A binder for this site had to meet several kinds of chemistry at once. The target, a cupin type-2 domain-containing protein, presented strands of valine, proline and tryptophan beside polar loops, with both positive and negative charges nearby. The problem was to cover the nonpolar surface without leaving charged or hydrogen-bonding groups short of partners.

Target sequence: MTYVHSRGEILVGKIIHYTQVPRVPVTNAHKTWIRVLISKDDGAITYIMRIFEIEPEGYIPRHKHPWEHEIFVLEGEGLITMDEEEHMVRAGMAVFIPPNVLHSYRNVGDGVWKFICTIPLFPTAPEEGK

Starting nanobody (VHH): QVQLQESGGGLVQSGGSLRLSCAASRNILGTPSMGWYRQAPGNQRELVASIDREGDIEYVDSVKGRFTISRDIAENTVYLQMNSLNPEDTAVYYCKGMTADIFGVYFYWGKGTQVTVSS

This is the structural model for those sequences.
Amino acid sequence: MTYVHSRGEILVGKIIHYTQVPRVPVTNAHKTWIRVLISKDDGAITYIMRIFEIEPEGYIPRHKHPWEHEIFVLEGEGLITMDEEEHMVRAGMAVFIPPNVLHSYRNVGDGVWKFICTIPLFPTAPEEGK
Amino acid sequence: QVQLQESGGGLVQSGGSLRLSCAASRNILGTPSMGWYRQAPGNQRELVASIDREGDIEYVDSVKGRFTISRDIAENTVYLQMNSLNPEDTAVYYCKGMTADIFGVYFYWGKGTQVTVSS
Repeated sequence: MTYVHSRGEILVGKIIHYTQVPRVPVTNAHKTWIRVLISKDDGAITYIMRIFEIEPEGYIPRHKHPWEHEIFVLEGEGLITMDEEEHMVRAGMAVFIPPNVLHSYRNVGDGVWKFICTIPLFPTAPEEGK
Repeated sequence: QVQLQESGGGLVQSGGSLRLSCAASRNILGTPSMGWYRQAPGNQRELVASIDREGDIEYVDSVKGRFTISRDIAENTVYLQMNSLNPEDTAVYYCKGMTADIFGVYFYWGKGTQVTVSS
């Protein structure tokens, strides 16, 4: 059930089931979608909370950037590569990917691999307008 | 730089219909997710309907069966057909486009169009 603001009231925060947030295909990745659960559009000032859904055979290729990832695996299993080390992760595991570490994601299981990924909000980033 | 322009808003009596249009300045409708959002006075903006690149559609529960999102790729346009309107549908309606790559997600908003439903 979606919680929405009432007419004439100021409500603090946001409560939403993640499946009610539209998913967006990730270009430069394979069989990978993202849902932006909480962002600047909601009044967030510090973090962006996203959920990734990677279908079987899906992957996000090796890349790096100057911000970290804080990840919590919700469902399924997959391989996360950090530099030259591969790590199998599964539901219930937390993952920290430091800034500027080369990393990739690959779903090697039979089901959808879902994980929460939180990153810092950069006011000068080109990611959104309102 | 994608620019979005909404049209089709206005005044309508309860039970009436309106069709909103959102024209995109570039042909990227086949790639991004597109959606309609609305904001009533005193409320935060809420999702109404969305359609993604694969044509998968989502609606908020309050509009299911009354509103239909569609697109015309050749015209770079997304539509929202609104039927059986009631006063609670009164809001500014915004078109939103979203694209994503491995580095980030990028949002594009229209300027909005007013929909007013009188009793």

Residues were numbered sequentially along each chain, not by an antibody scheme. Each step made one edit to the parent, the best design up to that point. All structures were computed, and every outcome came from comparing modelled interfaces rather than from measurement.

## Step 1: F107D

F107D, in the binder's CDR3, lowered predicted affinity. The phenylalanine had rested against the target's V36 and D41, and with aspartate the binder could no longer be placed with confidence. The edit probably both removed nonpolar cover from V36 and brought a negative charge near D41.

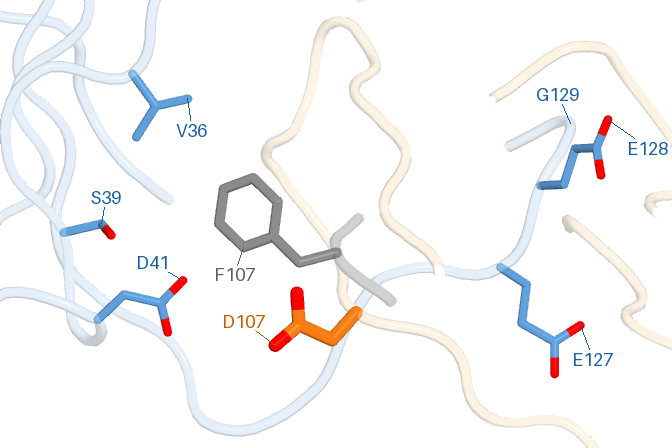
F107D near target V36, S39 and D41, with the old side chain in gray, the new one in orange and target residues in blue. Only one of the repeated predictions is pictured each time, with dashes for its possible hydrogen bonds; the text follows the consensus of the predictions, so the two can differ.

## Step 2: F107L

Predicted affinity was also lower with F107L, which again left the binding arrangement uncertain. Leucine was uncharged and hydrophobic, so charge could not explain both results. The size or flat shape of the ring beside target V36 and D41 seemed to matter.

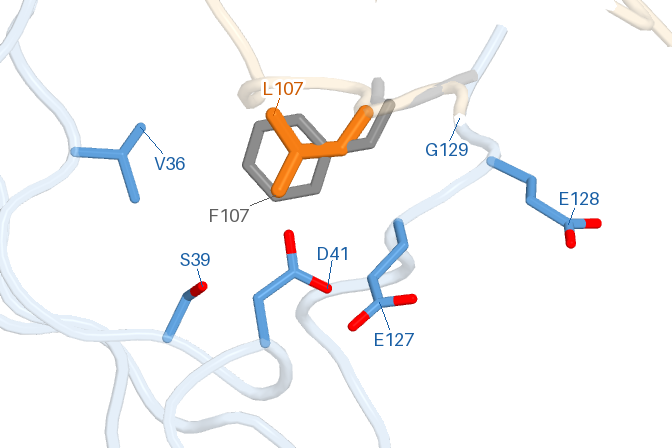
F107L with target V36, S39 and D41.

## Step 3: R53S

R53S, in CDR2, gave much higher predicted affinity and became the parent. Serine touched target P25 just as arginine had, and the changes appeared elsewhere. Binder D52 gained a salt bridge with target R23 and contact with target W33, while framework Q44 reached target V12. Binder K96 lost its salt bridge to target D41. Removing a bulky, positive side chain may have let CDR2 settle against the target's own arginine.

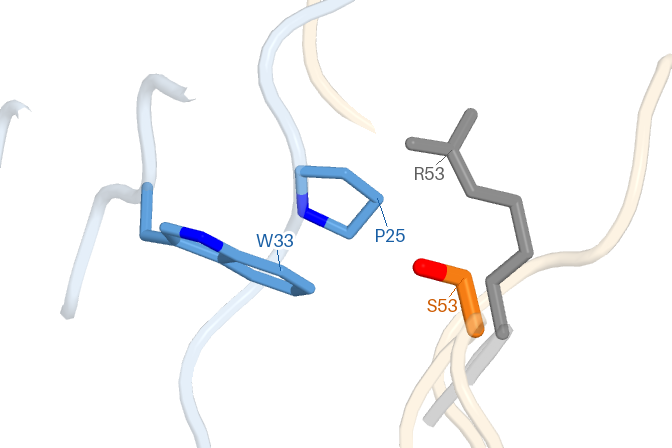
R53S beside target P25 and W33.

## Step 4: M98V

With M98V in CDR3, predicted affinity was much lower. Methionine had spanned the target's P22 and V24, whereas valine reached only V24. A new contact between binder F107 and target D41 did not compensate. This nonpolar patch apparently needed the reach of the longer, more flexible side chain.

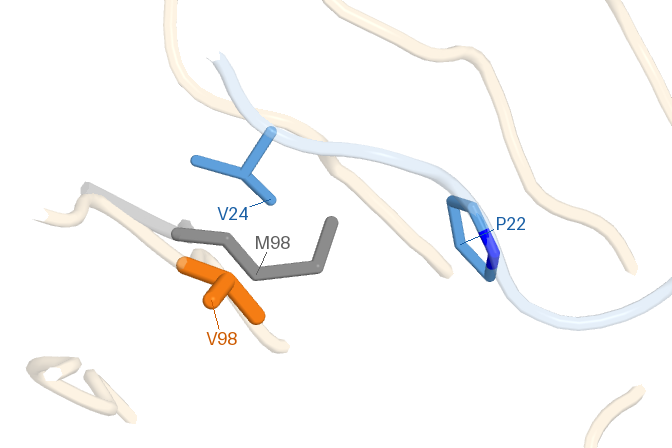
M98V with target P22 and V24.

## Step 5: D101E

The CDR3 edit D101E lowered predicted affinity. Aspartate had grazed target V26 and T27, and glutamate added only a faint touch on N28. Elsewhere, binder F103 gained contact with target H63, but Q44 left target V12 and framework W109 lost its hydrogen bond to target D41. Since the charge was unchanged, the extra length may have disturbed how the binder sat.

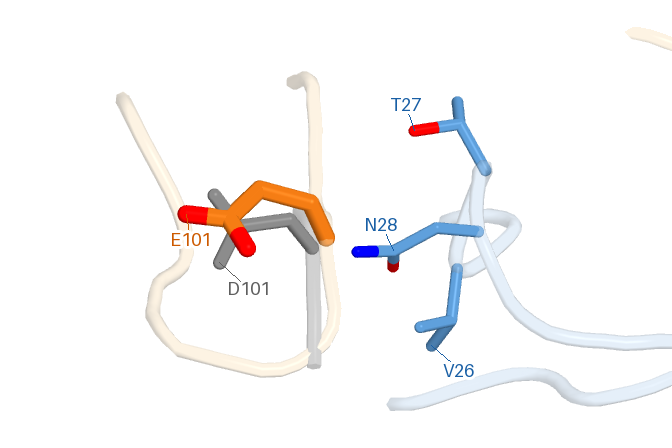
D101E alongside target V26, T27 and N28.

## Step 6: G104R

Predicted affinity came out lower for G104R, also in CDR3. Glycine had made no consistent contact, and arginine merely brushed target P126. The contacts did not explain the result, though the loop may have relied on backbone angles that glycine adopts more easily than other residues.

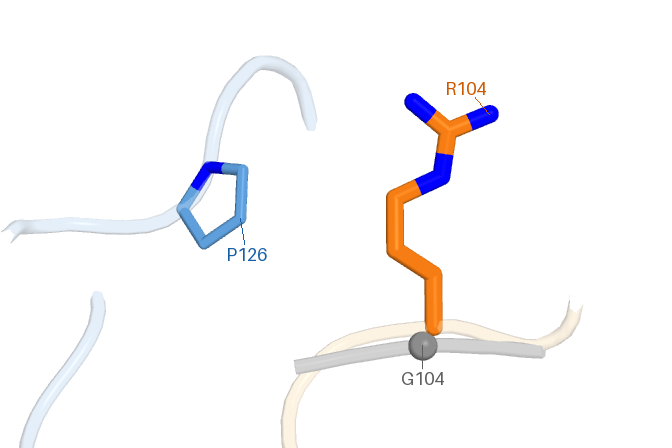
G104R near target P126.

## Step 7: T99L

T99L, in CDR3, led to lower predicted affinity. Both threonine and leucine only skimmed target V24, so the larger hydrophobic group found little more to cover. Meanwhile, binder D56 in CDR2 lost its salt bridge with target R23, suggesting an indirect cost.

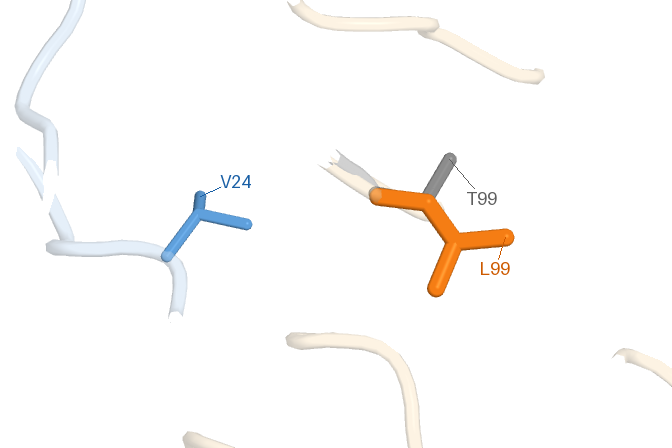
T99L beside target V24.

## Step 8: V105A

Predicted affinity was higher with V105A in CDR3, and the edit was carried forward. Valine had lain against target I34 and V36, while alanine kept only a light touch on V36. The neighbouring binder residue, Y106, gained contact with target P126. A smaller side chain may have let the loop fit more comfortably, even though it covered less of the target itself.

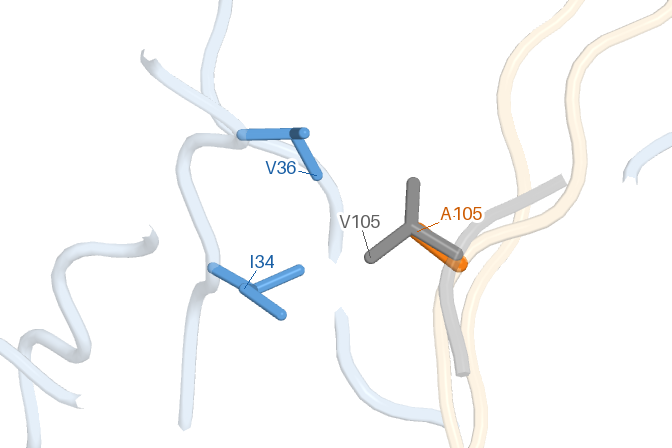
V105A with target I34 and V36.

## Step 9: F103Y

F103Y, in CDR3, left predicted affinity about the same, so the parent was retained. Phenylalanine had contacted target H65 and W67. Tyrosine kept only H65, and binder Y106 came away from target P126. The added hydroxyl found no evident hydrogen-bond partner, and the lost contacts seemed to cost little.

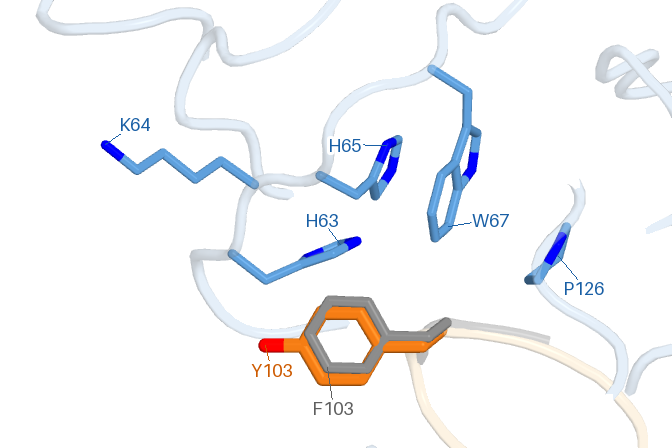
F103Y among target H63, H65 and W67.

## Step 10: I102H

I102H, in CDR3, made predicted affinity much lower. Isoleucine had nestled against target N28, I60 and H63, and formed a backbone hydrogen bond to N28. Histidine retained only H63, the binder shifted, and Y106 lost target P126. A flat, polar ring was probably a poor fit for a site that had held a branched hydrocarbon, and the backbone bond may have depended on that fit.

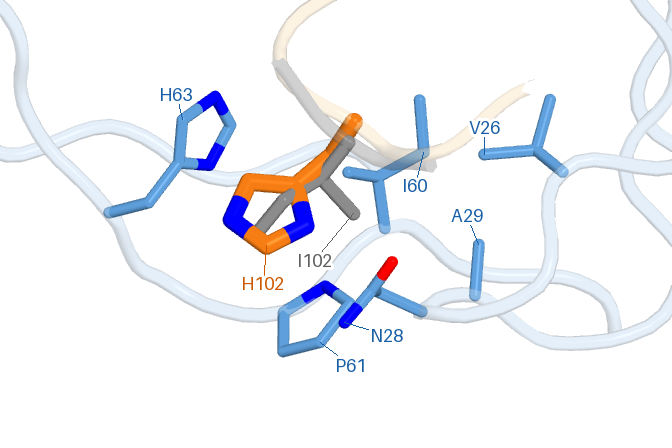
I102H with target N28, I60 and H63.

## Step 11: D52S

Lower predicted affinity followed D52S in CDR2. Aspartate had formed a salt bridge with target R23 and lain against target W33, but serine held neither. The binder moved, losing the hydrogen bond from its S33 to the R23 backbone, the contact of S53 with target P25, and the salt bridge from E54 to R23. The carboxylate thus appeared to hold several neighbouring interactions in place.

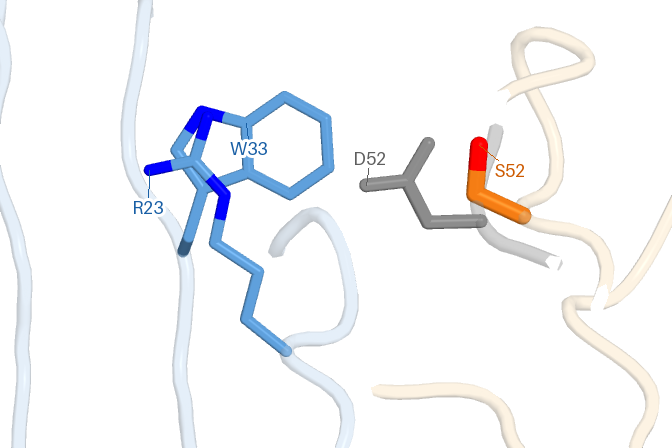
D52S beside target R23 and W33.

## Step 12: S53Q

For S53Q in CDR2, predicted affinity was lower. Glutamine still touched target P25, but binder D52 and E54 both lost their salt bridges to target R23. Relief of a like-charge approach between E54 and target E55 did not make up for this. Glutamine was neutral, so its bulk, and perhaps that of the original arginine, probably hindered the neighbouring acids.

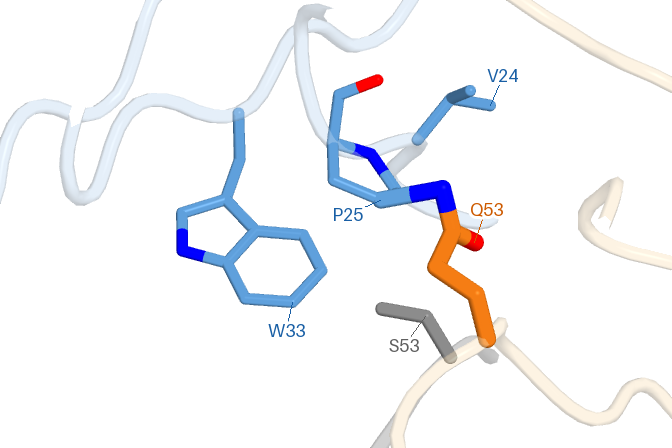
S53Q with target V24, P25 and W33.

## Step 13: Y106L

The CDR3 edit Y106L gave lower predicted affinity. Tyrosine had leaned on target P126, whereas leucine made no lasting contact, and binder A100 also lost touch with target V26. Aromatic rings often stack well on proline, but the tyrosine may also have supported the shape of its own loop.

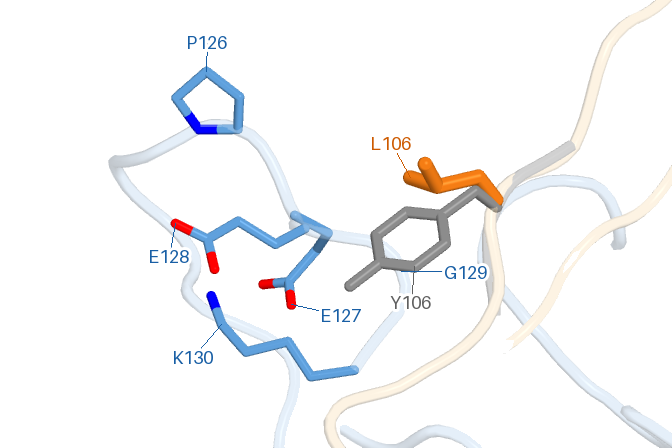
Y106L near target P126 and the residues that follow it.

## Step 14: S33T

S33T, in CDR1, raised predicted affinity and became the new parent. Like serine, threonine hydrogen-bonded to the backbone of target R23 and touched V24. Its extra methyl group may have fitted more snugly or steadied the hydroxyl, although the contacts showed no clear gain. Binder Y106 lost target P126, suggesting that this particular contact was dispensable.

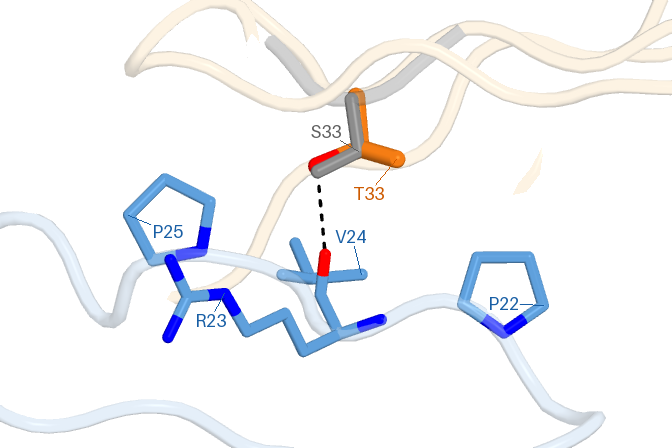
S33T against target P22, R23, V24 and P25.

## Step 15: F103Y

On this parent, F103Y produced essentially no change in predicted affinity and was not kept. This time tyrosine preserved the contacts with target H65 and W67 and added H63. The two tests together suggested that either aromatic ring suited this CDR3 position, with no clear benefit from the hydroxyl.

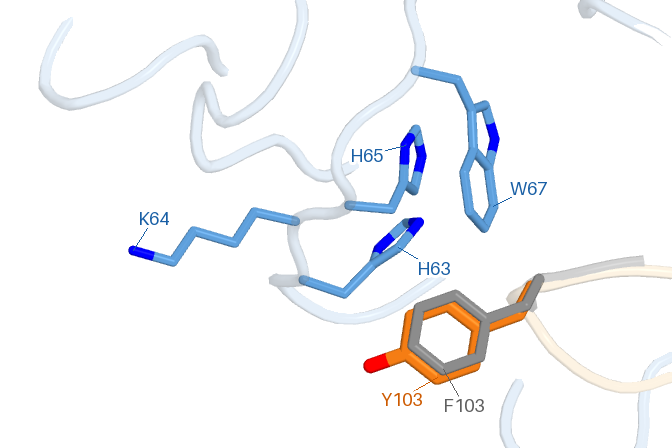
F103Y beside target H63, H65 and W67.

## Step 16: P32N

Predicted affinity was lower after P32N in CDR1. Neither residue made steady contact with the target. Yet binder S53 left target P25, and E54 lost both its salt bridge to target R23 and its closeness to target E55. Proline's rigid backbone may have helped to position the adjacent CDR2 loop.

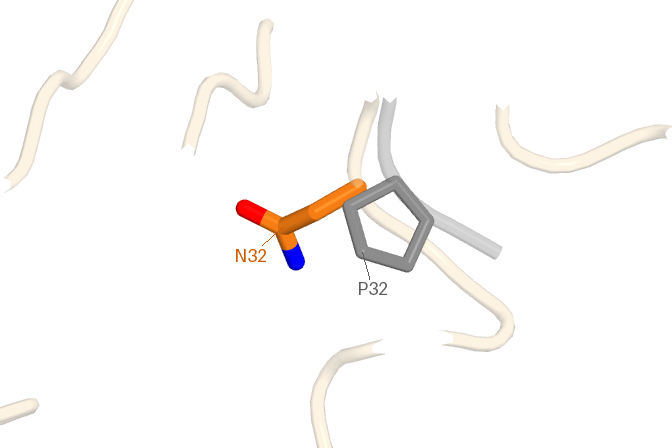
P32N, with no target residue close enough to be drawn.

## Step 17: F107I

F107I, in CDR3, resulted in lower predicted affinity. Phenylalanine had covered target V36, while isoleucine lost that contact and only grazed D41. A new contact between binder T33 and target R23 was not enough to offset the change. As with leucine, an aliphatic side chain seemed unable to stand in for the ring.

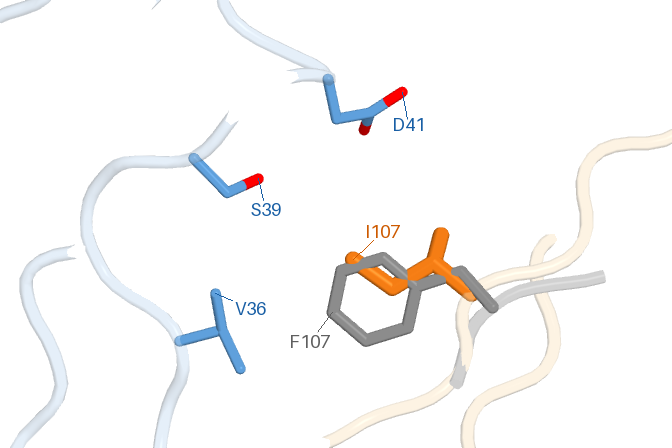
F107I with target V36, S39 and D41.

## What the predictions favored

The best design carried S33T, R53S and V105A. Its interface was modelled with confidence, and its predicted affinity was much higher than that of the starting nanobody.

Final sequence: QVQLQESGGGLVQSGGSLRLSCAASRNILGTPTMGWYRQAPGNQRELVASIDSEGDIEYVDSVKGRFTISRDIAENTVYLQMNSLNPEDTAVYYCKGMTADIFGAYFYWGKGTQVTVSS

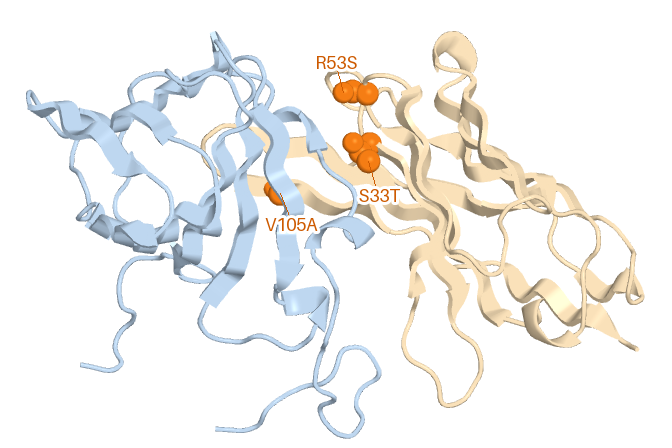
The final complex, with the target in pale blue, the binder in pale orange and the side chains that differ from the start as orange spheres.

Around target R23, the predictions favored acidic side chains. Binder D52, E54 and D56 all formed salt bridges with it, though only D52 was tested directly. A small serine at binder position 53 suited this cluster, while threonine at 33 bonded to the R23 backbone.

On the nonpolar surface, they favored hydrophobic side chains of particular shapes: a long methionine at binder position 98 across target P22 and V24, isoleucine at 102 against N28, I60 and H63, and phenylalanine at 107 over V36. Position 103 accepted either phenylalanine or tyrosine near target H65 and W67. Alanine was preferred to valine at 105, and tyrosine to leucine at 106. Binder A100, bonded through the backbone to target T27, and framework Q44, L47, S50 and W109 also contributed contacts but were never edited.

The predictions argued against removing the charge at binder position 52, shortening 98, putting a polar ring at 102 or giving up the ring at 107. They also disfavored the bulkier residues tried at 53, 99, 101 and 104, and the loss of proline at 32, even though several of these positions made little or no contact with the target.